# Fitting a minibinder to a Thermotogota transcriptional repressor

The starting design is a 66-residue minibinder that lies edge to edge with a strand of the target, a transcriptional repressor from Thermotogota.

Target: MVNDLLRKELKTRKFRITAQRELIMKVFSDHFPNHMSIEEVYRNLLEKRSRISKATVYRTVELLSSLGLLRKIPIDEDIVRYELVSNETAGACLAVCTECGKTLRFSEPSLREITALIKKETGFEHLDTHLKVYGVCSDCLK

Starting binder: LRFETTFSGLKTEREAREVARLALRLLEERLKGRFDLEAAIIRLPPESARYGPWEVQIRGRQRRRQ

Computed backbone of the complex, before any changes:
Amino acid sequence: MVNDLLRKELKTRKFRITAQRELIMKVFSDHFPNHMSIEEVYRNLLEKRSRISKATVYRTVELLSSLGLLRKIPIDEDIVRYELVSNETAGACLAVCTECGKTLRFSEPSLREITALIKKETGFEHLDTHLKVYGVCSDCLK
Amino acid sequence: LRFETTFSGLKTEREAREVARLALRLLEERLKGRFDLEAAIIRLPPESARYGPWEVQIRGRQRRRQ
């Protein structure tokens, strides 16, 4: 599934597929629907005995994000996380701790209602909606 | 308290402006004026555009205590 989408997108955009790009996409697919930092991706690849440098991981993740296969989630000025783009993440709601970077998924019916109303009034077929709420988690508040 | 709501997959800037206006109105109604809202319309690079390159970001910041 993920490998087929990657091949189609790269072929359409005249990019060459490499084993490194497939490895990184597999890491995200295996952790779906969770998001990951560059460090977490890199450590996961080290555990799989990969020889990919951290710089290569960064460049590859940024390329995949620019292709729309990964979504970039800026948590604050210094912390960025990424997730696999999928129809299953449509309408996702995340609570993000600005102190430690912990994230939690939650459900917000109002977001789904707003999205449905906009689709009804505009007739748009594809409207991908996300909500992120920024705060401090209970562990950081002590 | 602050939040960011993103509406993606829009094909034209006109569609994004329409979504921004509707989303702002609906959010103002549901948040009962407790948040300052800002909308931004962004055109994603063609490489990132699966369905459409236009995106609306609405950021909310809780109004000052009074």

The binder's first strand makes backbone hydrogen bonds with target D128, H130, K132 and Y134. Its first helix covers target I114, L117, I118 and F124, and binder R30 forms a salt bridge with target E113.

All structures and binding changes here come from computer prediction, not from the lab. Each round makes substitutions in the template, the best binder so far.

## Round 1

Problem: Are R2->Q and E15->A worth making?

Solution: Probably not; binding is predicted to fall. Binder Q2 still pairs with target Y134, and A15 still meets target F124, so the contacts leave the drop unexplained.

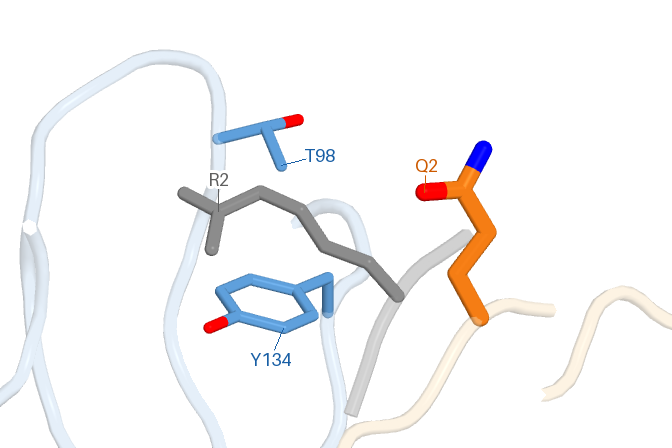
R2->Q near target T98 and Y134, with the old side chain gray, the new one orange and target residues blue. Each close-up shows one of several predicted models, with close polar atoms joined by dashes; a bond that most other predictions lack is treated as absent in the text.

## Round 2

Problem: Does T5->V weaken or strengthen binding?

Solution: It strengthens predicted binding and enters the template. Both residues only graze target L111, H130 and L131, with valine also brushing T129. Trading a hydroxyl for a methyl plausibly suits the neighboring leucines.

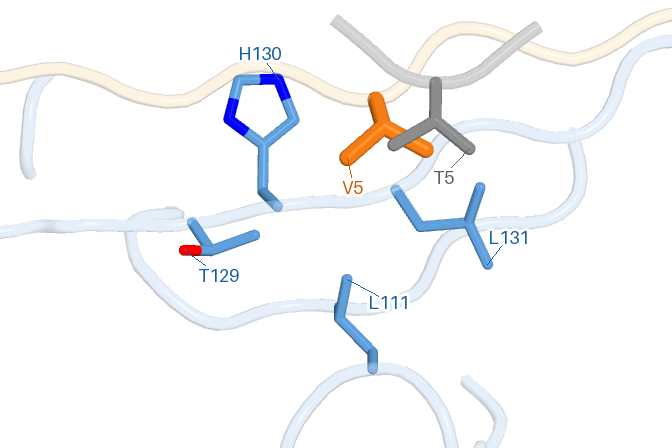
T5->V beside target L111, T129, H130 and L131.

## Round 3

Problem: With E18->R, A23->G and L27->I, does the binder hold less well than the template?

Solution: No, it is predicted to bind better, and all three stay. On the helix, R18 still rests on target T122, G23 still skims target I118, and I27 eases away from target I114. Binder R25 gains a salt bridge with target E121. Positive charge near that glutamate may help, though no substitution is isolated.

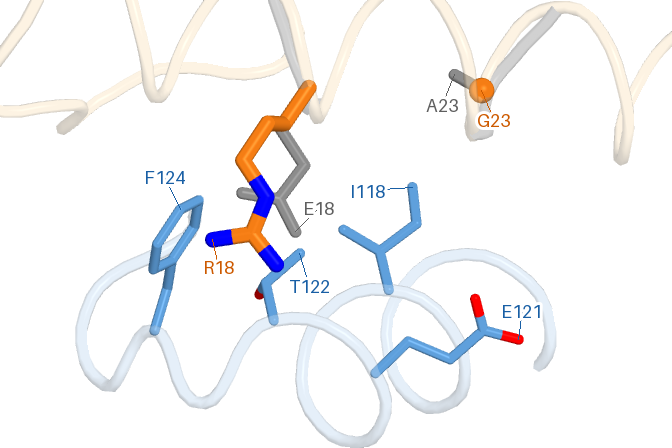
E18->R and A23->G near target I118, E121 and T122, with the old binder overlaid on the new pose.

## Round 4

Problem: True or false: with F3->Y, V5->A, L26->F and Y51->P, the binder no longer matches the template.

Solution: True; predicted binding is far weaker, and no reliable pose emerges. Binder F3 had covered target L131 and V133, and L26 had covered target I114, L117 and I118. Disturbing both hydrophobic patches may be too much, but the cause cannot be traced.

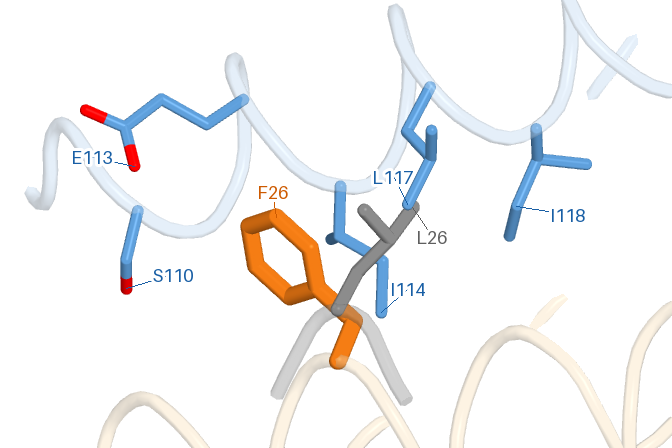
L26->F near target I114, L117 and I118.

## Round 5

Problem: Is it worth trying E28->D and G52->F?

Solution: Probably, yes. A gain is predicted, and both carry forward. Position 28 has no lasting target contact either way. In the binder's loop, F52 reaches target L6 and H126, which glycine could not. That packing is the likelier cause, although contacts shift elsewhere: binder R18 bonds to the backbone of target E121 while R25 loses its salt bridge.

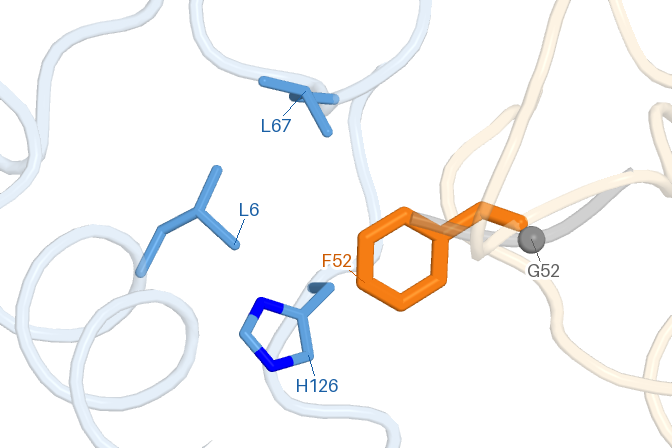
G52->F near target L6, L67 and H126, with the old binder overlaid on the new pose.

## Round 6

Problem: Do V5->A, L10->R, A49->G and F52->I weaken or strengthen binding?

Solution: They weaken it sharply in the model. Binder R10 leans on target F124 and bonds to the backbone of H126. However, I52 loses the ring's contacts, A5 no longer reaches target L111, and binder R50 loses its backbone bond to target S66. These losses seem to outweigh the gains.

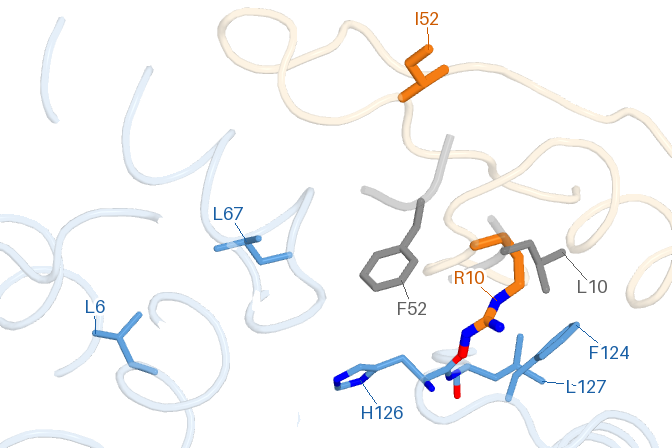
L10->R and F52->I near target L6, F124 and H126.

## Round 7

Problem: Does the variant with G23->A, E29->K, Y51->R and F52->G bind less well?

Solution: Yes, less well, by prediction. Binder Y51 had nestled against target L10, R13 and L67; R51 instead forms a salt bridge with target D128. G52 offers no steady contact. The charge pair apparently cannot replace the aromatic packing.

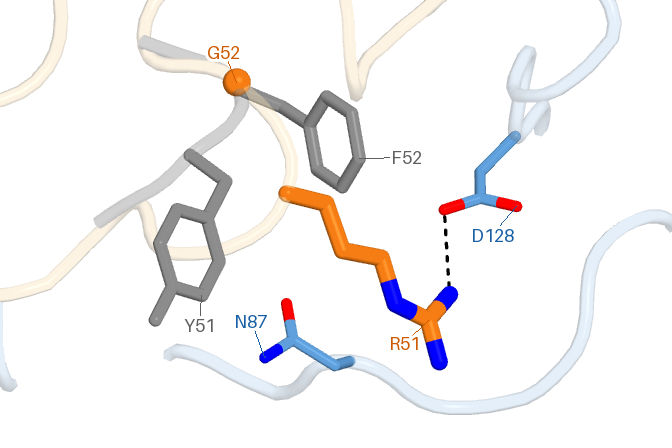
Y51->R and F52->G near target N87 and D128, with the old binder overlaid on the new pose.

## Round 8

Problem: True or false: S48->F and F52->V leave the binder behind the template.

Solution: True; weaker binding is expected. Binder F48 only brushes target S66, V52 loses target L6 and H126, and R50 lets go of target S66 and L67. A ring at 48 seems no replacement for one at 52.

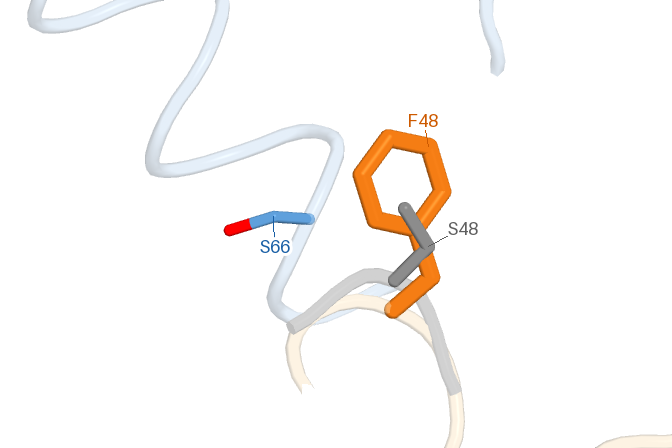
S48->F near target S66, with the old binder overlaid on the new pose.

## Round 9

Problem: Are L1->A, S8->T, K32->R and S48->Q worthwhile?

Solution: Probably, yes. Predicted binding improves, and all four join the template. Binder T8 keeps the backbone bond to target D128, A1 gives up target V133, and R32 and Q48 make little or no contact. The contacts don't explain the gain, though threonine's preference for strands might contribute.

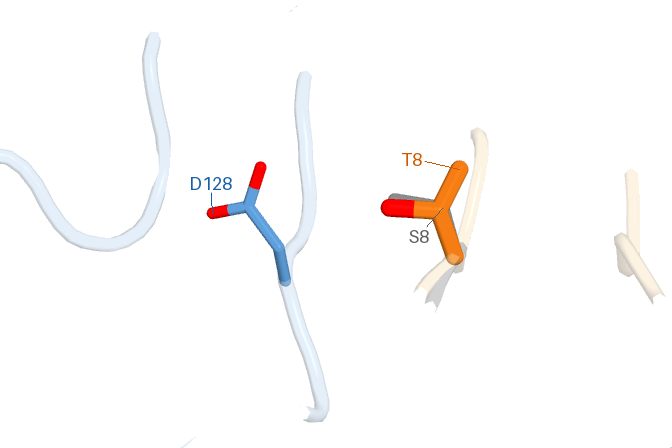
S8->T beside target D128.

## Round 10

Problem: Do T6->Q, E15->M and R50->T strengthen or weaken binding?

Solution: They are predicted to weaken it. Binder Q6 adds a hydrogen bond to target H130 and reaches P74, while M15 stays on target F124. But T50 trades target S66 and L67 for L63, and binder Y51 and F52 slip off target L10 and L6, respectively. The displaced loop may be the cost.

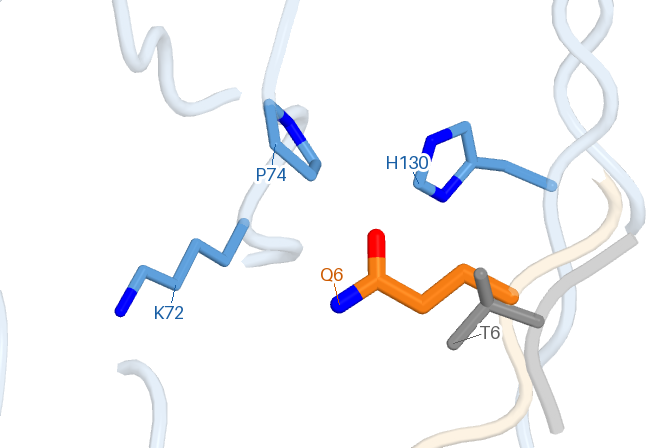
T6->Q near target K72, P74 and H130.

## Round 11

Problem: With R2->L, F3->W and G9->S, is binding poorer than the template's?

Solution: Yes, the model rates it poorer. Binder L2 keeps its backbone bond to target Y134 but stops packing against it. W3 covers target L131 and V133 as before, and S9 settles onto target H126. The lost packing or tryptophan's bulk could be responsible.

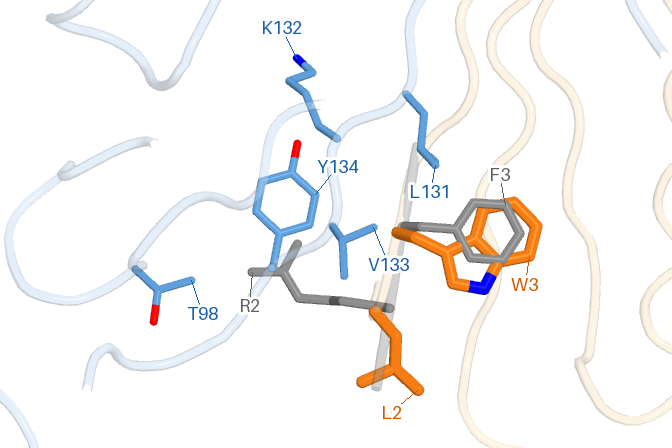
F3->W and R2->L near target L131, V133 and Y134.

## Round 12

Problem: True or false: T8->D, E15->Y, L26->K and R30->L leave the binder short of the template.

Solution: True; predicted binding drops steeply, with no dependable pose. In the template's arrangement, binder K26 would put a charge against target I114, L117 and I118, D8 would sit beside the like-charged target D128, and L30 could not pair with target E113. Any of these might hurt.

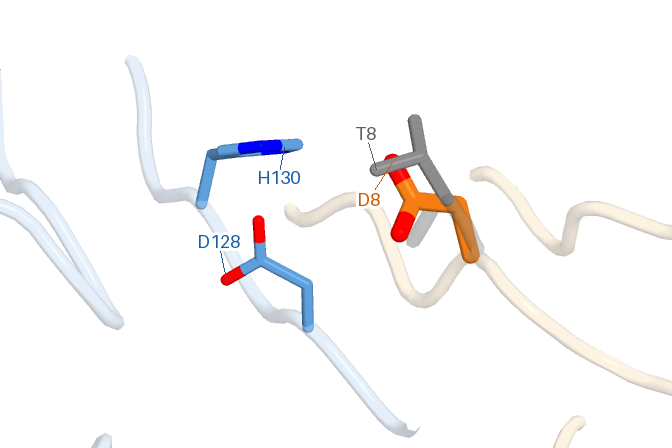
T8->D near target D128 and H130.

## Round 13

Problem: Would V5->L, K11->E and Y51->R pay off?

Solution: Probably not; a large loss is predicted. Binder L5 packs more fully on target L111 and L131, and E11 removes a positive charge near target R13. Yet R51 abandons tyrosine's contacts, F52 leaves target L6, and binder F7 and L26 lose target I114. Local gains appear to come with a poorer overall fit.

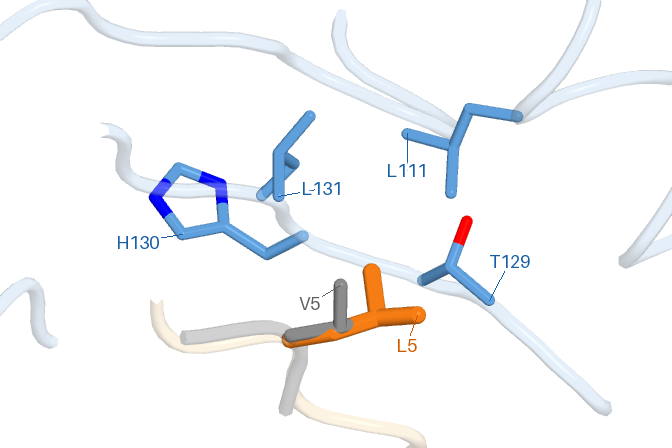
V5->L beside target L111, T129, H130 and L131.

## Round 14

Problem: Do E15->K and F52->K weaken or strengthen binding?

Solution: They greatly weaken computed binding. Binder K15 still meets target F124, but K52 loses target L6 and merely grazes H126. As with the other replacements for F52, the missing ring is a likely contributor.

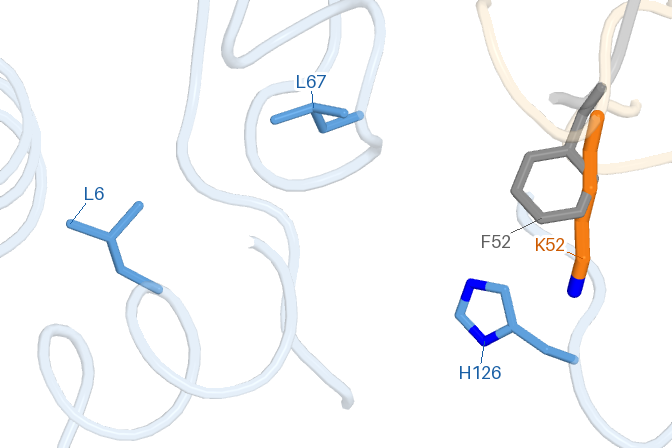
F52->K near target L6, L67 and H126.

## Round 15

Problem: Does the variant with F3->Y, V19->P and Q48->M bind less well?

Solution: Yes, much less well in the prediction. Binder Y3 retains target L131 and V133, and M48 makes only light contact. P19 shifts from target F124 and L127 to I118 and T122, while binder F7 loses target I114. Proline lacks a backbone NH and may distort the helix.

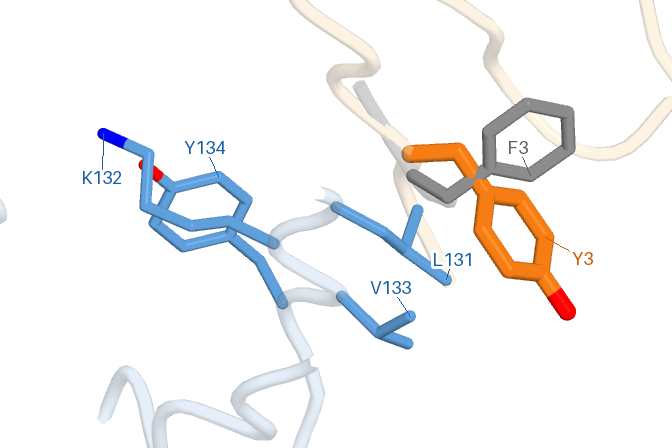
F3->Y near target L131, K132, V133 and Y134.

## Round 16

Problem: True or false: after K11->L and L26->F, the binder no longer holds as well.

Solution: True; it is expected to bind far less well. Binder L11 gains target F124 and L127, and F26 meets the same residues leucine did. However, binder F7, V19 and R50 lose target I114, L127 and S66, respectively. The bulkier ring, also present in round 4, may push the binder out of place.

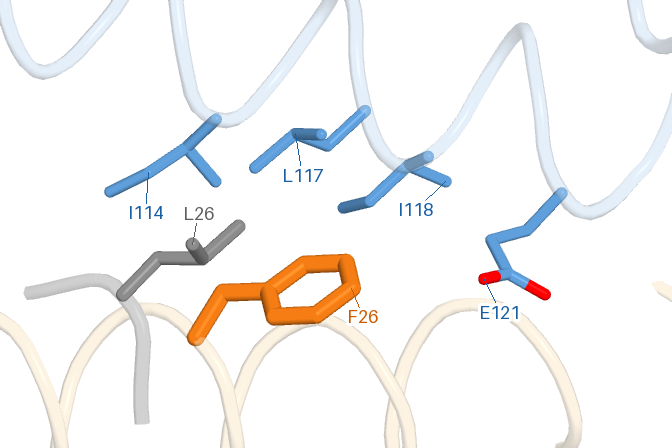
L26->F beside target I114, L117, I118 and E121.

## Round 17

Problem: Are I27->V and E47->N worth it?

Solution: Not for binding; essentially no change is expected, so the template stays. Before and after, position 27 only skims target I114 and position 47 target S66, which probably explains the tolerance.

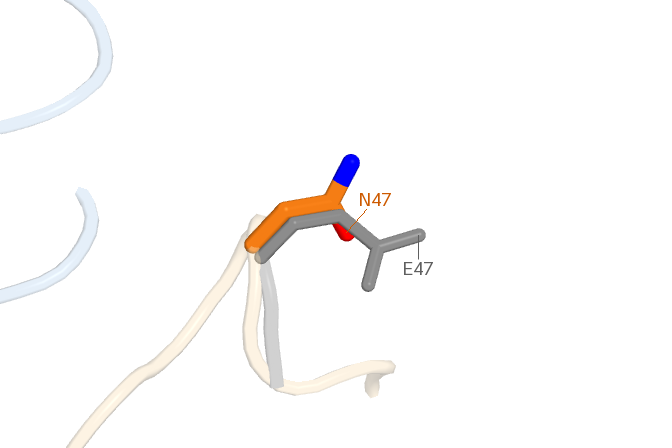
E47->N, with no target residue close enough to be drawn.

## What this target wants

The best design comes from round 9, includes the substitutions from rounds 2, 3 and 5, and is predicted to bind far better than the start, with a confidently modelled interface.

Final binder: ARFEVTFTGLKTEREARRVARLGLRLIDERLRGRFDLEAAIIRLPPEQARYFPWEVQIRGRQRRRQ

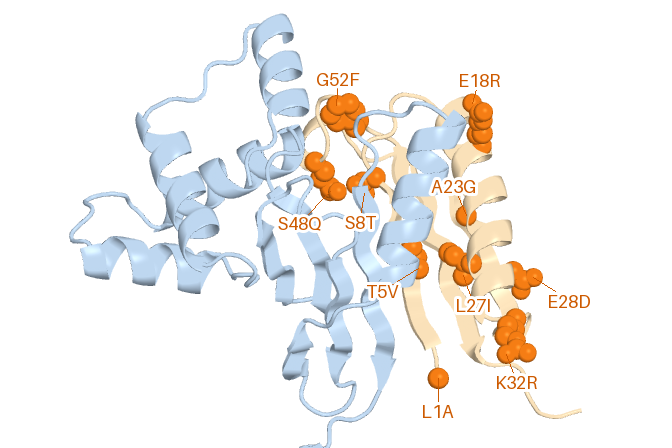
The final complex, with the target pale blue, the binder pale orange and changed side chains as orange spheres.

The predictions favor a binder strand pairing with target D128 through Y134, with valine at 5 and phenylalanines at 3 and 7 against the neighboring hydrophobic surface. On the binder's helix, they favor V19, L22 and L26 over the patch running from target I114 to L127, flanked by R18 and R30 near target E121 and E113. In the loop, they favor R50 against target S66 and L67, Y51 against target L10, R13 and L67, and F52 against target L6 and H126.

They argue against losing either loop ring, enlarging binder F3, placing bulk or charge at 26, or putting proline in the helix. Most of these changes came in combinations, so each warning is an inference.